# Nanobody substitutions at an N-acetylmuramoyl-L-alanine amidase interface

The target was N-acetylmuramoyl-L-alanine amidase: MTKQNFLIILGTAHLATTPGKCSPDKSLCEYQYSRSRINGIAGKLKKLGYNVVIDMVDSHPNASIKSSSPKTEQSRELQYRCKVVNDLCKRYGNSNCIYVSLHVDAAGSGSQWMNAGGWTAYTSKGKTKADTLAECLYDAAEVHLKSYAAYMEERKKLGMYSKAQKPFRTDTTDGDRDKEVDFYVLAHTACPAVLTENLFQDSKADVDFLLSNEGKEAIENLHVDGIRKYIDAL

Starting nanobody (numbered sequentially, not by an antibody scheme): QVQLVESGGGMVQPGGSLRLSCAASGFTISEYVSSWVRRAPGKGPEWVSTIFGGNGGTNYADSVKGRFTISRDNAKNTLYLQMNSLKPEDTALYYCAAVGGFPPKIHWGQGTQVTVSS

In silico complex, binder last:
Amino acid sequence: MTKQNFLIILGTAHLATTPGKCSPDKSLCEYQYSRSRINGIAGKLKKLGYNVVIDMVDSHPNASIKSSSPKTEQSRELQYRCKVVNDLCKRYGNSNCIYVSLHVDAAGSGSQWMNAGGWTAYTSKGKTKADTLAECLYDAAEVHLKSYAAYMEERKKLGMYSKAQKPFRTDTTDGDRDKEVDFYVLAHTACPAVLTENLFQDSKADVDFLLSNEGKEAIENLHVDGIRKYIDAL
Amino acid sequence: QVQLVESGGGMVQPGGSLRLSCAASGFTISEYVSSWVRRAPGKGPEWVSTIFGGNGGTNYADSVKGRFTISRDNAKNTLYLQMNSLKPEDTALYYCAAVGGFPPKIHWGQGTQVTVSS
């Protein structure tokens, strides 16, 4: 697979108007964090010669998305993202594209710090190439988040993570369809698609790690290296 | 310089109460995540309780839930642990810890001894 014949489509998370997608102290808001990391990932992949497109750069809804109902606005946002991805898939061919959406997880409503943590990736069930892409991303995450594992063990001593918390969460993918608003793009895109949940926005320790220079580089590099590993194996 | 100094330990009979204090200096305790951790003789550290900055809440180990209360006095820059219904298994060296700053670092006190014995 040559770099000129392949397209990497990167997905940002949410909009500035999406309610409840920030840490309790608002030091991290998912829509900003995702866009910052996606810009860095895109820059690194472009320097390596890959074709890269971002599904939605602007954090504010355009006229076709905007609604006074947050639920309606989010639904239109996700439909818009799928249209962008699928139009590109028609142009390049479904097997010549991937979609990787970068998110930050939450254990609660965003009002309190919680003790969940860790890195996860999700795919739609029955999508073999998406599962392979996710495995490549897990492999890269184990490399680039190695220091995070030790960081987590230290913070368990202070109750910042549950005792049983693991740094890499095995995705069971039994996500409740009623909870799958963010997973809509996995079900409705024509190319292999993965959504990464990059630690928890309502974990104080996870937020501290994510906002550090080391954490920012780890998140970007795991995506770059995981995507490259997938493409190189085609 | 960040310092944490525990006090209030001592000897108490089973069923008794103690209040531990942890005086913080060099930082604002309400901006940090603060915890109590204990080390019983011959055992590794055991987390007891955490209070998050601002209105972030509190959490407790199952072994102390309902008997211990973590709190903080922002005006005195001091963390507390109220320990009620004490048991012999609560005997330990009790440390306070705080996490914060950039990059976030864990700061430990020297510990205060609690002995629950008849």

All structures were computed models of the complex, and all outcomes were predictions drawn from them rather than measurements.

## CDR3 and CDR2 contacts

The first mutant combined A97F, F102T and P104N in the binder's CDR3. A97 had grazed target L158, F102 had no consistent partner, and P104 had rested against target D208 while making a backbone hydrogen bond to R155. The mutant was far inferior to the start by the score. It could not be placed reliably on the target, and the three effects could not be separated.

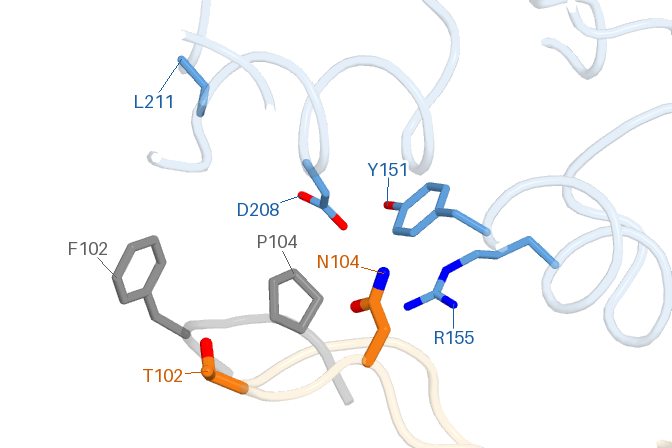
P104N and F102T overlaid on the earlier pose, with old side chains in gray, new ones in orange, and target Y151, R155, D208 and L211 in blue. In every panel, a dashed line is a polar contact in that particular model; the description keeps to bonds found in a majority of the models.

G57D added a side chain to a CDR2 glycine that had made no lasting contact. It outperformed the start in silico and became the running best. D57 lay against target Q112 and hydrogen-bonded to the backbone of W113, which probably gave CDR2 an extra anchor on that target loop.

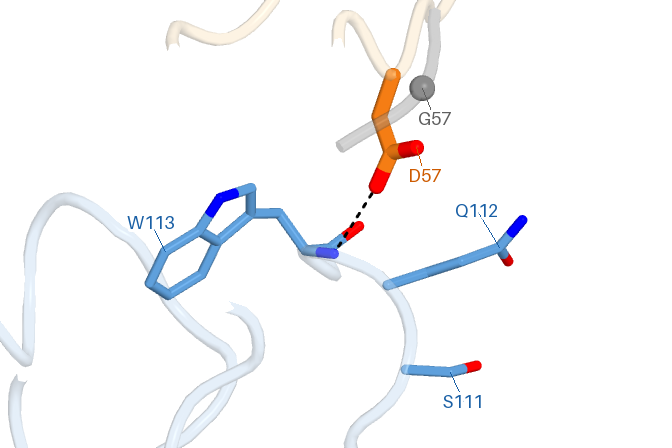
G57D beside target S111, Q112 and W113.

With D57 carried forward, I106V shortened a CDR3 residue that had touched target E154, R155 and L158. By the score, it was inferior to the running best. Valine kept E154 and L158 but lost R155, while binder W108 picked up target K157. Isoleucine's extra carbon apparently helped it cover this helix.

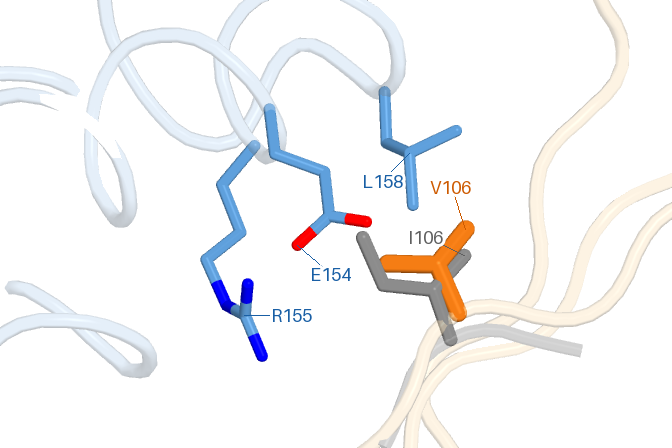
I106V with target E154, R155 and L158.

## Around target L158 and W113

S35T, T50R and P104A were tried together. Binder S35 in CDR1 and T50 in CDR2 had both hydrogen-bonded to the backbone of target L158, and P104 had contacted target R155 and D208. This mutant underperformed heavily in silico. Both bonds to L158 disappeared, as did the contacts of binder D57. R50 bonded instead to target N115 and the G159 backbone, and A104 kept only the R155 bond. Although CDR3 gained contacts elsewhere, they seemingly could not replace the lost anchors.

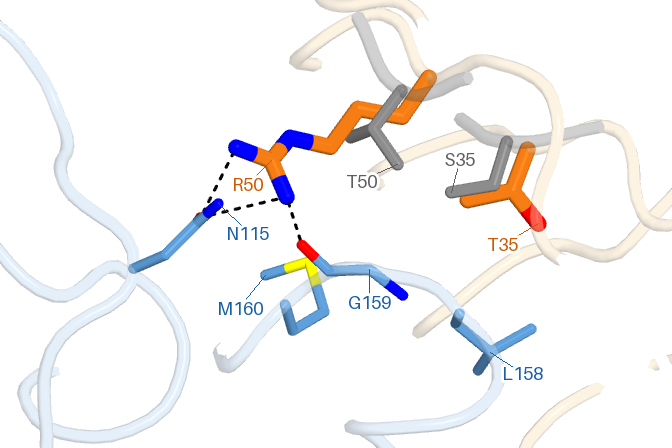
T50R and S35T near target N115, L158, G159 and M160.

S35Y changed only the serine, which had nestled against target L158 as well as bonding to it. The result was far inferior by the score. No dependable pose emerged, but a tyrosine ring was plausibly too large for a site so close to the target's backbone.

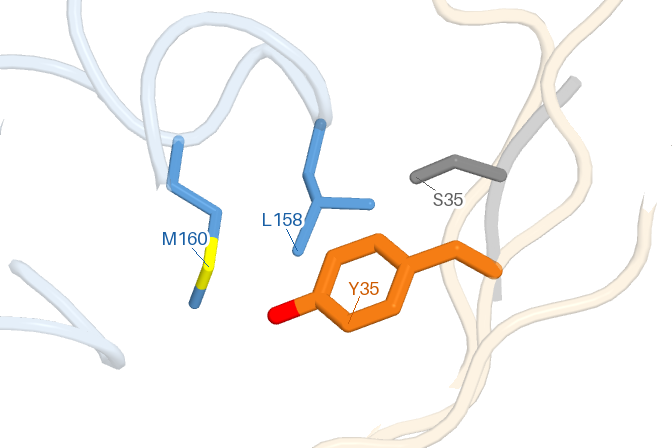
S35Y with target L158 and M160.

In CDR2, F52A replaced a ring that had lain against target W113 and K204. It underperformed the running best by a wide margin in silico. Its placement was uncertain, though alanine presumably offered too little surface to meet the tryptophan ring and the lysine's hydrocarbon stem.

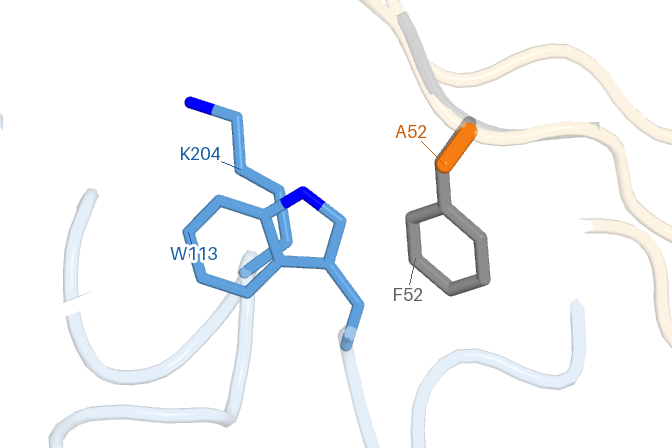
F52A overlaid on the earlier pose, with target W113 and K204.

The next mutant carried N55S, D57N and I106V. Binder N55 had skimmed target S111 and W113, D57 had held Q112 and W113, and I106 had covered E154, R155 and L158. The combination was inferior by the score. N57 preserved the aspartate's contacts and S55 brushed S111, but V106 kept only L158, and binder P104 lost its bond to R155. Since I106V had also underperformed alone, it was a likely contributor.

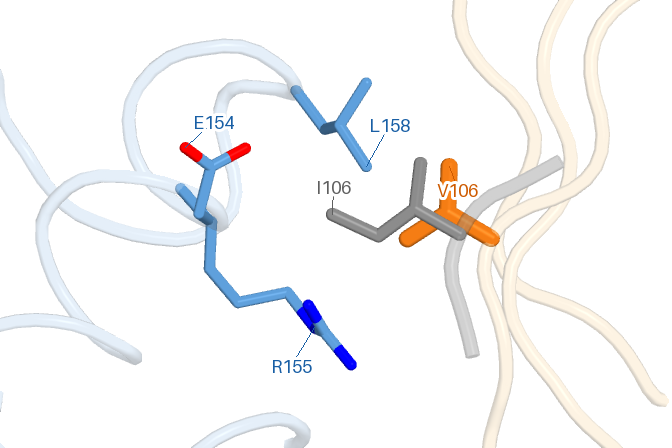
I106V in the triple mutant, beside target E154, R155 and L158.

F52A was then combined with A97M and I106H. Binder F52 had met target W113 and K204, A97 had lightly touched L158, and I106 had spanned E154, R155 and L158. In silico, the mutant underperformed severely. Modeling gave no trustworthy arrangement. F52A alone might have accounted for this, so little could be concluded about the other two.

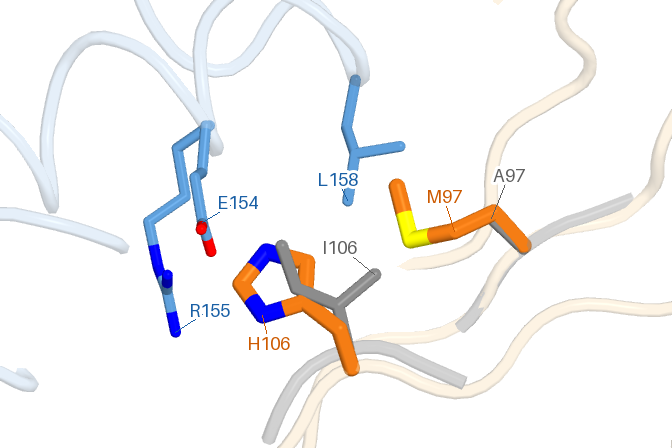
I106H and A97M overlaid on the earlier pose, with target E154, R155 and L158.

G53I, N55L and D57M made CDR2 more hydrophobic. G53 and N55 had made glancing contact with target W113, while D57 had bonded to its backbone. The score placed this mutant far below the running best. I53 reached target K204, L55 found no stable partner, and M57 leaned on Q112 and W113 without the hydrogen bond. Nonpolar contact appeared to be a poor replacement for that bond, although no substitution was isolated.

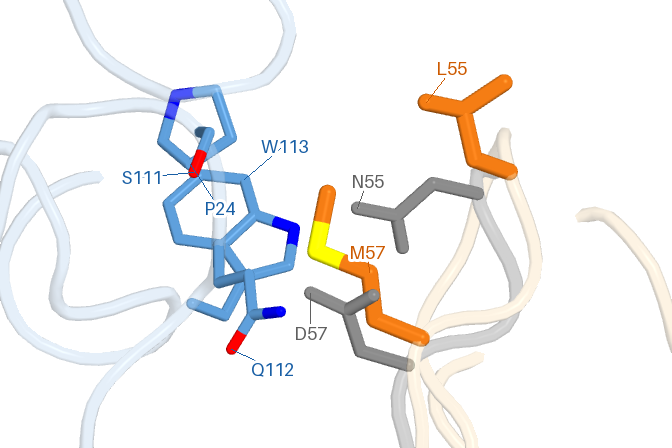
D57M and N55L near target P24, S111, Q112 and W113.

## Target M160 and the surrounding loops and helices

V33T, F52M and P104W altered all three CDRs. Binder V33 had touched target M160, F52 had met W113 and K204, and P104 had contacted R155 and D208. This mutant was superior by the score and became the running best, with D57 retained.

T33 stayed on M160, and M52 reached M160 as well as W113 and K204. W104 kept the backbone bond to R155 but not the D208 contact. Binder N55 gained a hydrogen bond to target W113, D57 settled against the same residue, and V99 met target R155. Meanwhile, binder S35 lost its bond to L158, I106 left R155, and W108 left L158. A closer fit around W113 may have outweighed these losses, but no single substitution could be credited.

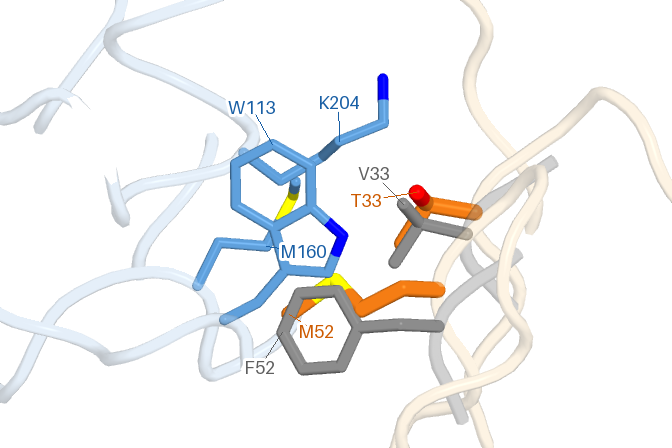
F52M and V33T with target W113, M160 and K204.

On this background came T50I, G100L and F102V. Binder T50 had bonded to the target L158 backbone, G100 had grazed R155 and D208, and F102 by now lay against Y151, F209, S212 and E214. The mutant greatly underperformed in silico and yielded no reliable pose. Losing a hydroxyl, crowding a glycine site and removing a ring were all possible causes.

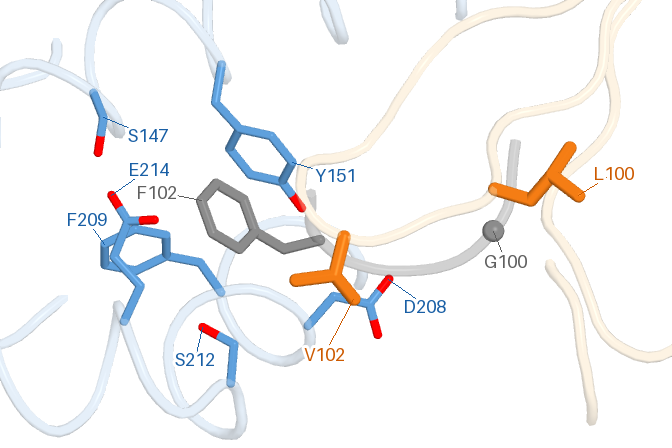
F102V and G100L overlaid on the earlier pose, near target Y151, D208, F209, S212 and E214.

N55W replaced the CDR2 asparagine that had hydrogen-bonded to target W113. By the score, it was far inferior. W55 lay against target P24 and D25 instead, and binder D57 lost Q112, suggesting that the large ring disturbed the seating of CDR2.

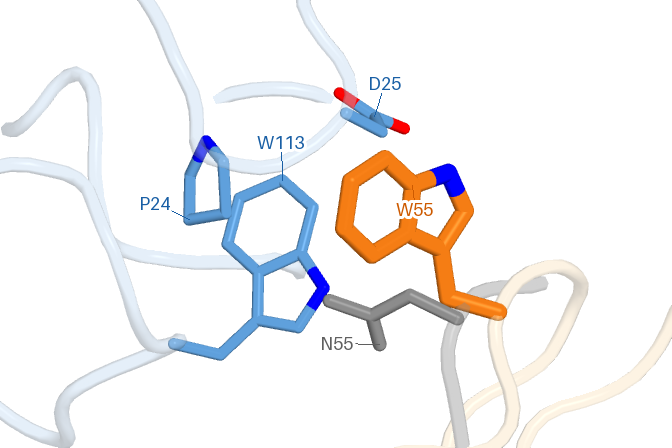
N55W with target P24, D25 and W113.

M52F, G100P and W104G followed. Binder M52 had touched target W113, M160 and K204, G100 had brushed R155 and D208, and W104 had bonded to R155 through its backbone. The mutant was about level with the running best in silico and was not adopted. F52 met the same partners as methionine, P100 had no persistent contact, and G104 kept the backbone bond. Binder S35 regained its bond to target L158, G101 bonded to R155, and W108 met K157. The side chain at 104 seemed dispensable here, although these gains might have masked a cost.

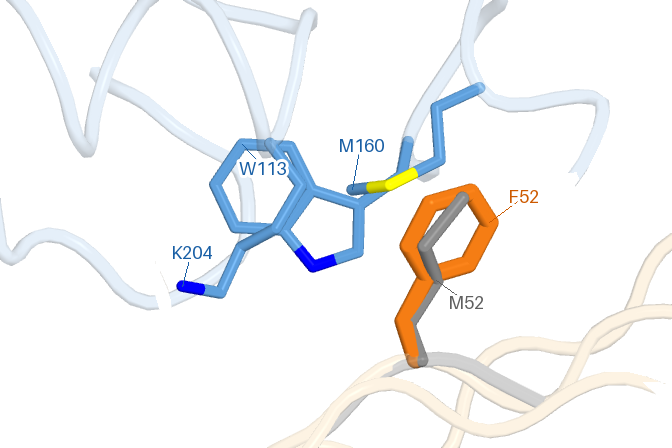
M52F beside target W113, M160 and K204.

N55G removed the side chain of the binder asparagine that had bonded to target W113. It underperformed in silico. G55 made no sustained contact and binder D57 again lost Q112, though G100 gained a backbone bond to target R155. Together with N55W, this suggested that the asparagine's hydrogen bond mattered, beyond any question of size.

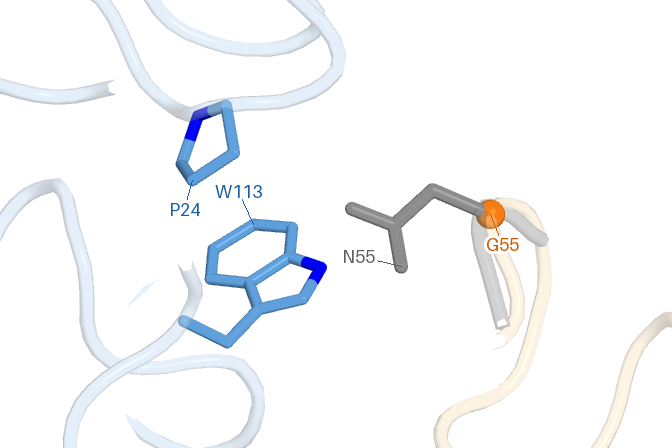
N55G near target P24 and W113.

F102R put a charged side chain in CDR3 where the ring had touched target Y151, F209, S212 and E214. The mutant was inferior to the running best by the score. R102 kept only S212, binder W104 took over the other partners, and V99 lost target R155. Arginine probably suited this partly aromatic patch less well, despite the nearby glutamate.

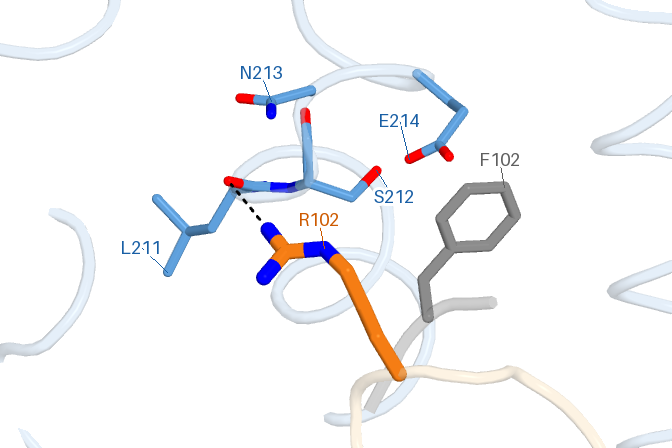
F102R with the old binder overlaid on the new pose, beside target L211, S212, N213 and E214.

## The whole interface

The overall best design carried V33T, F52M, G57D and P104W. It was far superior to the start by the score, and its interface was predicted with confidence.

Its sequence was: QVQLVESGGGMVQPGGSLRLSCAASGFTISEYTSSWVRRAPGKGPEWVSTIMGGNGDTNYADSVKGRFTISRDNAKNTLYLQMNSLKPEDTALYYCAAVGGFPWKIHWGQGTQVTVSS

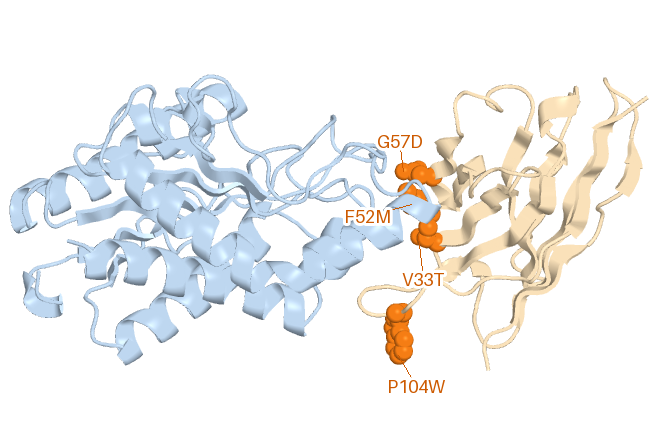
The final complex, with the target in pale blue, the binder in pale orange, and side chains that differ from the start as orange spheres.

Around target L158, the predictions favored small hydroxyl residues at binder positions 35 and 50, with isoleucine rather than valine at 106. Binder W47 and V99 also contacted L158 but were never varied. At the target's Q112–W113 loop, the preference was for hydrogen-bonding side chains, namely asparagine at 55 and aspartate at 57.

A large hydrophobic residue at binder 52, methionine or phenylalanine, suited target W113, M160 and K204, with binder T33 also on M160. Phenylalanine at 102 suited the target's Y151–F209 patch, while position 104 bonded to R155 through its backbone with quite different side chains.

The predictions argued against tyrosine at 35, alanine at 52, tryptophan or glycine at 55, and arginine at 102. They also disfavored combinations that replaced T50 or exchanged the polar CDR2 contacts for hydrophobic ones.